Researcher: The starting design is a nanobody against a MarR family DNA-binding transcriptional regulator from Raineyella.

Target: MIEQQSRPIGYWAKHLDTLINRAFEQALQDDDVTRRQWQVLSTLSWGGRSAESLHETLDAFRCDEGDSLDAAIKALEQRGWLVARDGILALTTAGETACEDLRQDVDKVRADMSRGISPEDFRIAVDTLQAMCDNLSPAHKD

Nanobody: DVQLQESGGGLVQAGGSLRLSCAASGSSLNIYAVGWWRQAPGKEREFVARIEIFGPEDLADSVKGRFTISIDSAENTLALQMNRLKPEDTAVYYCFARGTREYWGQGTQVTVSS

The two are predicted to dock like this:
Amino acid sequence: MIEQQSRPIGYWAKHLDTLINRAFEQALQDDDVTRRQWQVLSTLSWGGRSAESLHETLDAFRCDEGDSLDAAIKALEQRGWLVARDGILALTTAGETACEDLRQDVDKVRADMSRGISPEDFRIAVDTLQAMCDNLSPAHKD
Amino acid sequence: DVQLQESGGGLVQAGGSLRLSCAASGSSLNIYAVGWWRQAPGKEREFVARIEIFGPEDLADSVKGRFTISIDSAENTLALQMNRLKPEDTAVYYCFARGTREYWGQGTQVTVSS
């Protein structure tokens, strides 16, 4: 009874999600990159695309803090991280490097979260949470 | 480590449909993006579709409106529904996962004939 018995699993799931999101947002701030700028970098790391395509993808995404998408694109271009050629936006070599560096900073959040936790225990926790989500998600059967 | 195995490829006539599946075995530790790439003979591997845990669901312009990407959590599989297939969609399709490391499936052949 001394351990976590006074709090249900839903409390821990919500609290952990909040802490992960906060740590992720802080990692982007420490690198002087807005969340909008990260969304653009991450999307273009999968390949170049038109500005129209980028808008279609990212305007549907619910995160809306920070600069407009056009402002983020312009800021990244000014930093030399993306270029526009014939209507296609693509990362430069510097942009690919910056994206990889930012990804490493986000990965530190995961490393910190798993510190002192064996890989097997972490995998079991993830699999268990996924199974609970599946049990409560009859709509995904469609 | 994660191992990825594709299935569902094959031969189909233009205008037809196929559904690719990718089963994951092993630990899913630190996986935050999953998706599909394809490679036609003599060409570079190109992006098809992705789902990111902290980001968007996204498809390449060449397949938007025709392909749909989804995750079946109950079966722990990633799916790619391909409709209105064209000869240009002929390629080996690779399942892909990104986390601490990148994981690739072996690929499955999709051939679209006229």

How does it sit?

Modeller: The structures and outcomes here all come from computational predictions of the interface, not from measurements. Numbering runs sequentially along each chain, without an antibody scheme.

The nanobody gathers A33, W37, F47, R50 and F96 around the target's W46. In CDR2, E52 hydrogen-bonds to target S42 and W46, while D58 forms a salt bridge with target R49. Y32 in CDR1 lies against the target helix bearing R103, D107 and R110.

Researcher: What happens with E52→K/F54→L in CDR2, where E52 makes those hydrogen bonds and F54 touches target I20?

Modeller: The pair is computed to be strongly unfavorable, and the nanobody can no longer be placed reliably. Lysine cannot accept hydrogen bonds as glutamate does, which may matter, but the two changes are not separated.

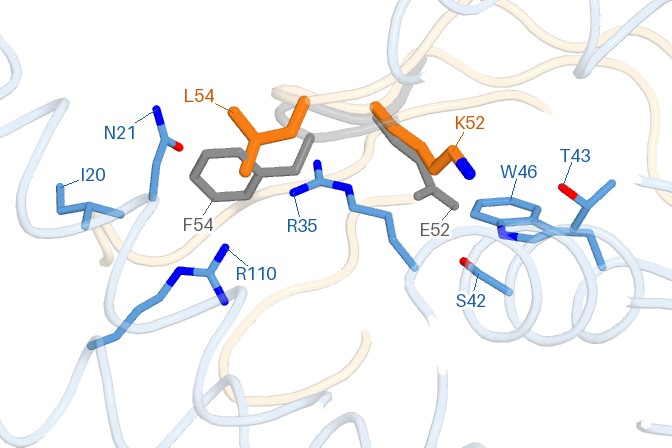
E52→K/F54→L is overlaid on the earlier pose near target I20, S42 and W46, with old side chains gray, new ones orange and target residues blue. Only one of the repeated predictions is pictured each time, with dashes for its possible hydrogen bonds; the text counts only contacts that most of the models share.

Researcher: R98 in CDR3 rests against the target's R103, another positive residue. What about R98→E?

Modeller: It is computed to be strongly unfavorable, so the starting design remains the incumbent. Reversing the charge looks attractive on paper, yet no dependable pose emerges, and the contacts do not explain why.

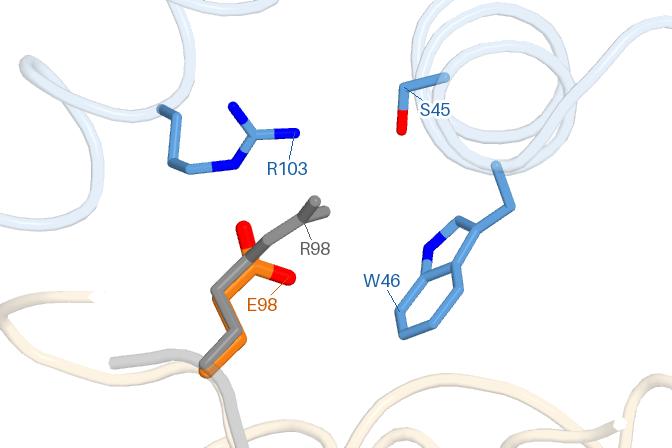
R98→E is overlaid on the earlier pose beside target S45, W46 and R103.

Researcher: And Y32→V/F54→Y? Y32 hydrogen-bonds to target R103 as it lies along that helix, and F54 meets target I20.

Modeller: Together they are computed to be unfavorable, and the placement is again uncertain. Valine lacks tyrosine's reach, and a hydroxyl at 54 may suit a hydrophobic patch poorly. Either could be responsible.

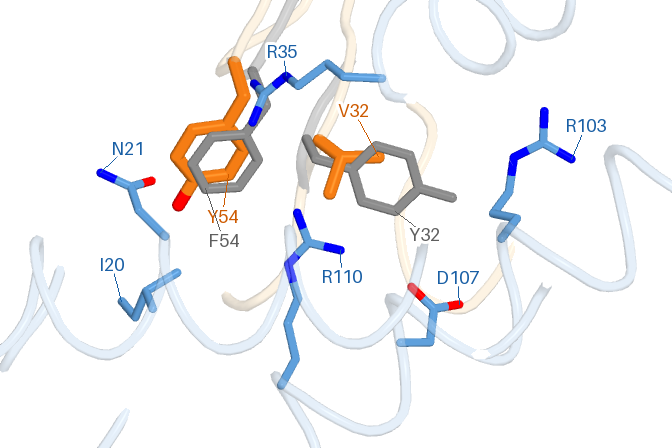
Y32→V/F54→Y is overlaid on the earlier pose near target I20, R103, D107 and R110.

Researcher: I31 in CDR1 has no consistent contact with the target. How does I31→M fare?

Modeller: This change is computed to be favorable, and the design becomes the incumbent. M31 reaches target F122, probably because its longer, flexible side chain can settle against the ring. Elsewhere, F54 picks up target V109 and R98 picks up target W46, while Y32 and A33 ease away from target R103 and W46, respectively.

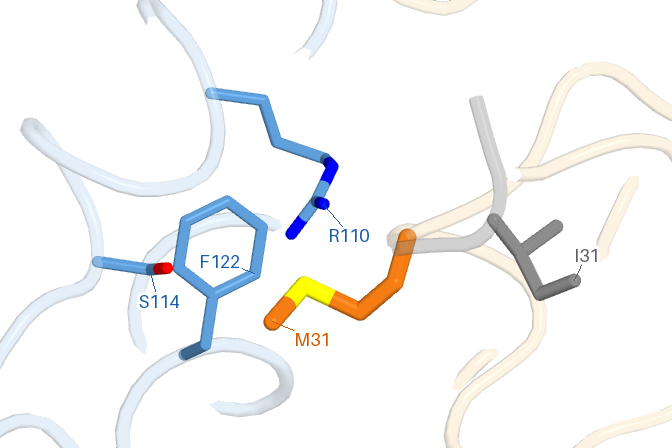
I31→M appears near target R110, S114 and F122, with the old binder overlaid on the new pose.

Researcher: That leaves A33 in CDR1 just grazing target W46. What does A33→D do?

Modeller: Aspartate is computed to be favorable and joins M31 in the incumbent. It forms a salt bridge with target R110, so the likely benefit is a short acidic side chain meeting a positive partner that alanine could not use.

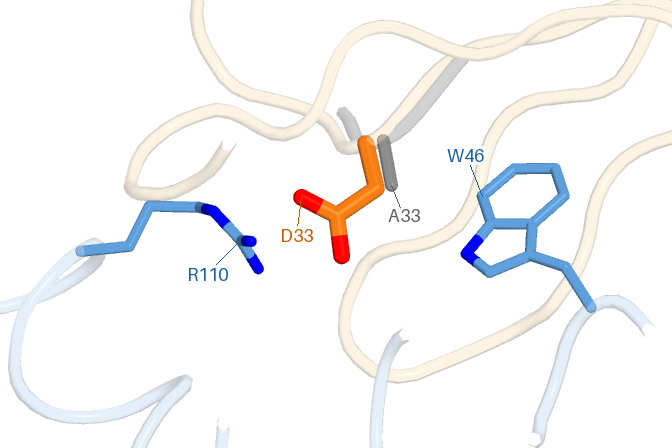
A33→D is shown with target W46 and R110.

Researcher: P56 in CDR2 sits against target T57 and F61. How about P56→I?

Modeller: That is computed to be unfavorable. Isoleucine keeps target F61 but trades T57 for Q39, and the binder's E52 loses its hydrogen bond to target W46. Proline's rigid ring may hold the loop in a shape that serves its neighbors.

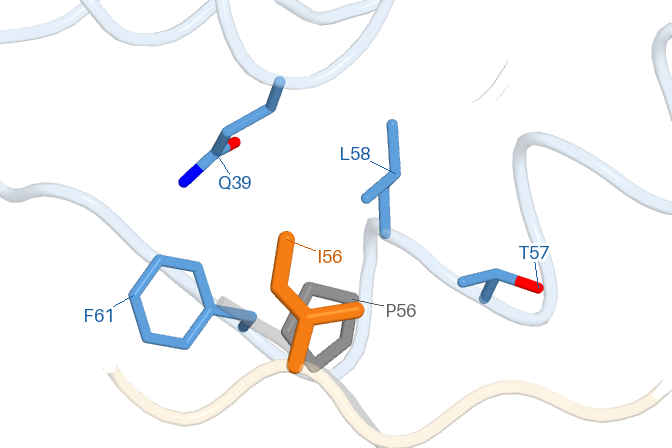
P56→I is shown among target Q39, T57, L58 and F61.

Researcher: What about D33→Y, at the CDR1 position now paired with target R110?

Modeller: The effect is computed to be strongly unfavorable, so D33 stays. Tyrosine only brushes target V106 and D107. The salt bridge goes, as does E52's bond to target W46, and new polar contacts elsewhere apparently fail to compensate. The site seems to prefer a small acid to a bulky ring.

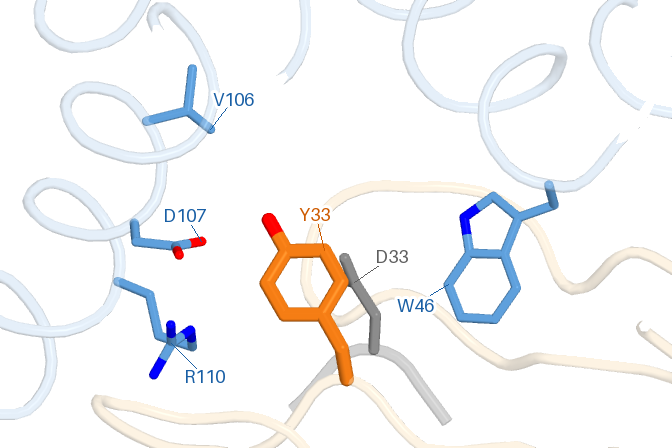
D33→Y appears with target W46, V106, D107 and R110.

Researcher: In CDR2, G55 and L59 make only glancing contact with target F61 and R49, respectively. What comes of G55→R/L59→P?

Modeller: This design is computed to be strongly unfavorable. Arginine skims target Q39, T43, L58 and F61, proline remains marginal at target R49, and the binder's P56 loses target T57. Removing a flexible glycine or adding a restrictive proline could each strain the backbone.

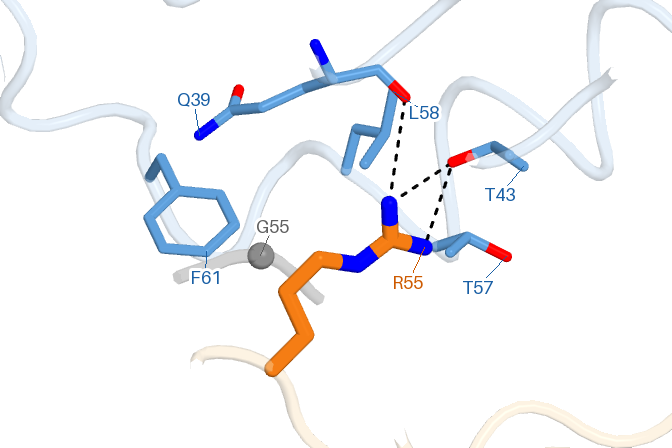
G55→R is shown near target Q39, T43, L58 and F61.

Researcher: And N30→L/F96→Y? N30 in CDR1 touches target F122 and V126, and F96 in CDR3 lies against target W46.

Modeller: The combination is computed to be favorable, and both changes enter the incumbent. L30 keeps those contacts and adds target R123, while Y96 stays against target W46. Leucine plausibly suits that largely hydrophobic patch better than a polar amide does, though neither change can be credited alone.

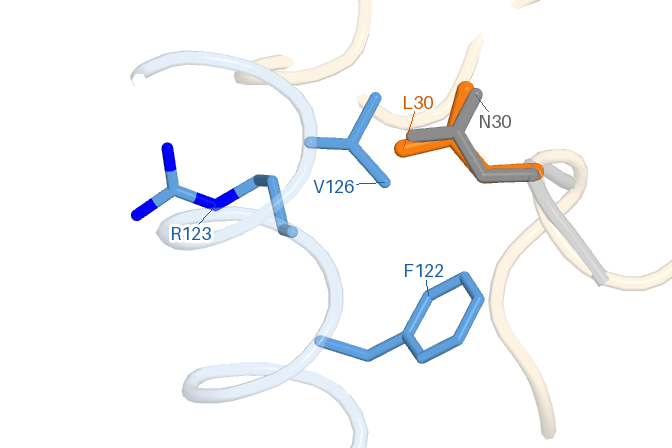
N30→L is shown beside target F122, R123 and V126.

Researcher: With P56 still against target T57 and F61, what does P56→G give?

Modeller: Glycine is computed to be unfavorable. It hardly reaches target F61, and both E52 and R98 lose interactions with target W46. A smaller contact surface and a looser loop are likely causes.

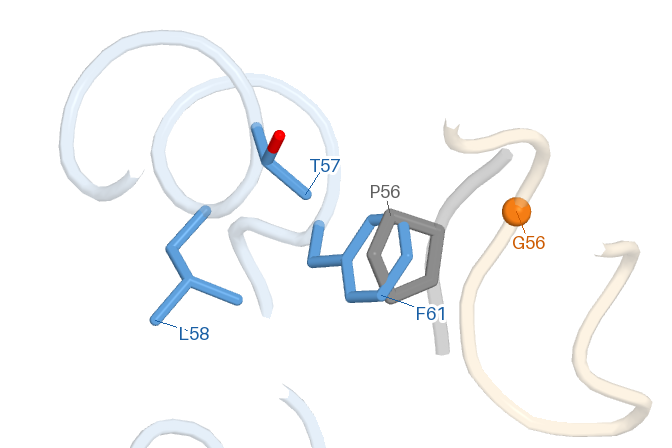
P56→G appears with target T57, L58 and F61.

Researcher: Consider M31→Y/R50→I. M31 touches target F122, and its backbone hydrogen-bonds to target R110. R50 in CDR2 bonds to target T43 and leans on W46, but lies near the target's positive R49.

Modeller: The two together are computed to be unfavorable. Y31 lies against target R110 and S114 instead of F122, and I50 retains only target W46. Losing the F122 contact or either hydrogen bond could outweigh any relief from charge repulsion.

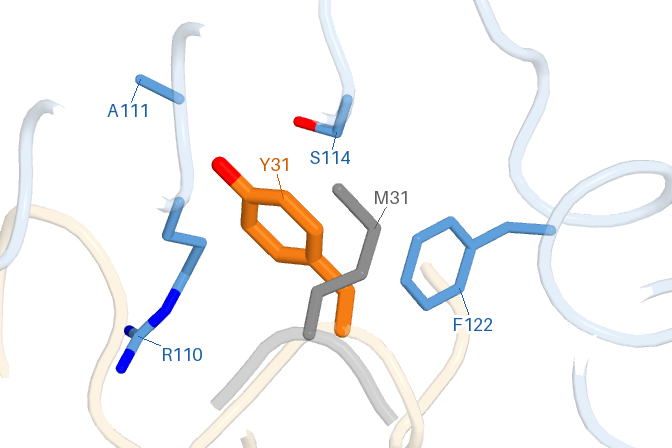
M31→Y is shown with target R110, S114 and F122.

Researcher: What of F54→M/Y96→Q? F54 now nestles among target I20, F24, V109, R110 and M113, and Y96 contacts target W46.

Modeller: Replacing both rings is computed to be unfavorable. Methionine keeps most of the pocket but misses target V109, while glutamine scarcely meets W46. The binder's L30 and M31 also lose target V126 and F122, respectively. An aromatic ring probably fills one or both sites better.

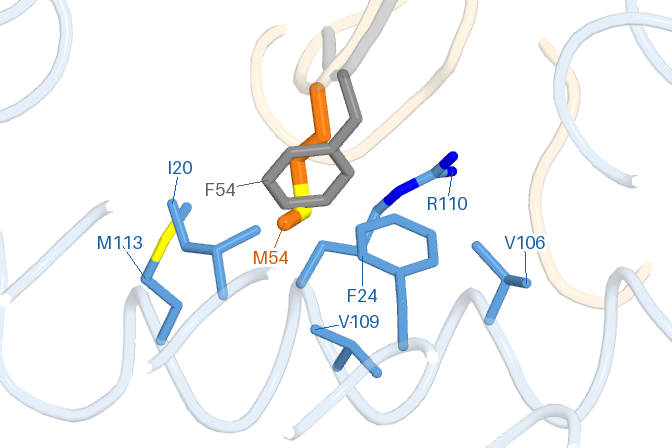
F54→M appears among target I20, F24, V109, R110 and M113.

Researcher: G35 in CDR1 is only just in contact with target W46. Does G35→A matter?

Modeller: It is computed to be about neutral, and the incumbent keeps glycine. Alanine does fit against target W46, but CDR3 loses hydrogen bonds from R98 to target S45 and from the T100 backbone to target D107. The gains and losses may cancel.

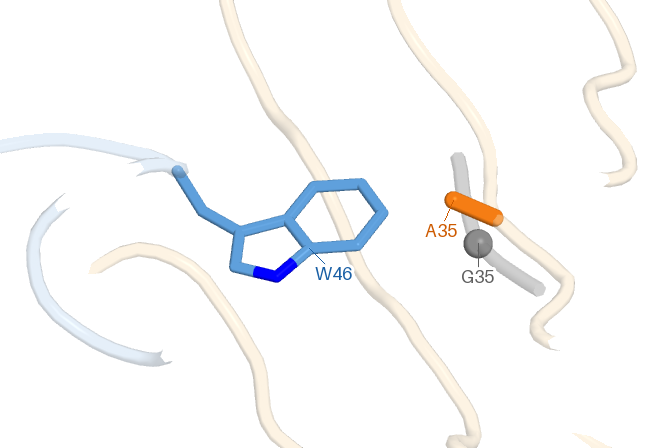
G35→A is shown beside target W46.

Researcher: How does E52→T fare, given glutamate's hydrogen bonds to target S42 and W46?

Modeller: On its own, this change is computed to be strongly unfavorable. Threonine finds no lasting target contact, and R98 also loses target S45 and W46. Threonine is probably too short to stand in for the carboxylate, which suggests that losing E52 also hurt the earlier lysine design.

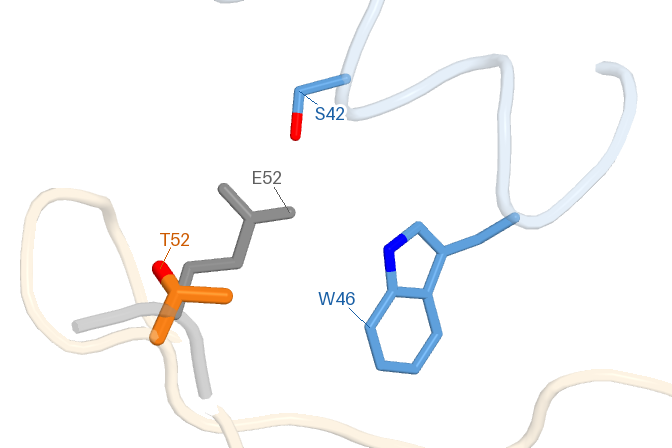
E52→T is shown with target S42 and W46.

Researcher: And P56→N, putting a polar residue where proline meets target T57 and F61?

Modeller: Asparagine there is computed to be unfavorable. It holds target F61 but loses T57, and R98 slips from target S45 and W46, although salt bridges appear elsewhere. Isoleucine, glycine and asparagine all give up the T57 contact, supporting the idea that proline's particular shape matters.

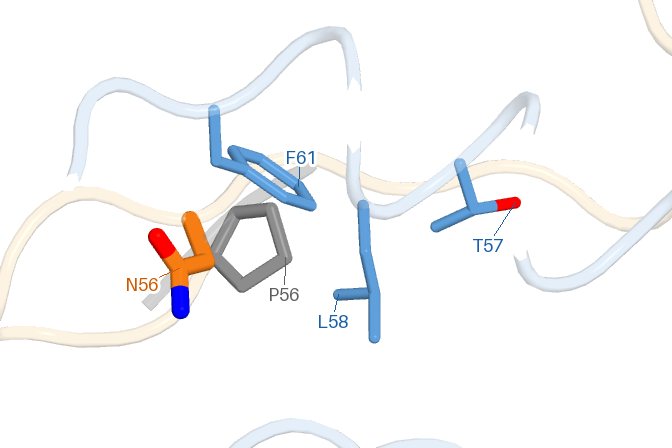
P56→N appears near target T57, L58 and F61.

Researcher: Which design comes out best overall?

Modeller: The incumbent carrying N30→L/I31→M/A33→D/F96→Y, which is computed to be strongly favorable relative to the start and has a confidently predicted interface.

Its sequence is: DVQLQESGGGLVQAGGSLRLSCAASGSSLLMYDVGWWRQAPGKEREFVARIEIFGPEDLADSVKGRFTISIDSAENTLALQMNRLKPEDTAVYYCYARGTREYWGQGTQVTVSS

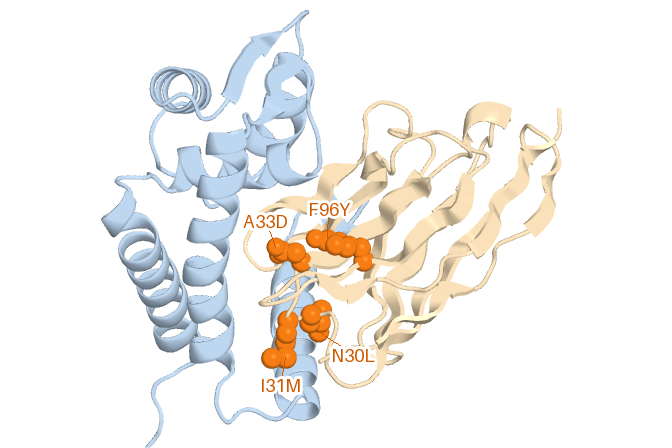
The whole final complex shows the target in pale blue and the binder in pale orange, with side chains that differ from the start as orange spheres.

Researcher: So what does this target want from a binder?

Modeller: The predictions favor surrounding target W46 with the binder's aromatic W37, F47 and Y96 and the long side chains of R50 and R98, while glutamate at 52 hydrogen-bonds to target S42 and W46. Nearby, they favor proline at 56 against target T57 and F61. The binder's D58, D61 and K64 add polar contacts, though no design tests them.

They also favor hydrophobic side chains at 30 and 31 against target F122, and phenylalanine at 54 in the pocket lined by target I20, F24 and M113, though 30 and 54 change only alongside other positions. A small acid is preferred at 33, but its salt bridge to target R110 comes and goes and is not among the final design's steady contacts.

The predictions argue against shortening E52, reversing the charge of R98, putting a bulky ring at 33, or disturbing the glycine and proline pattern of CDR2. Like charges lying close together are not, by themselves, a reason to replace a residue.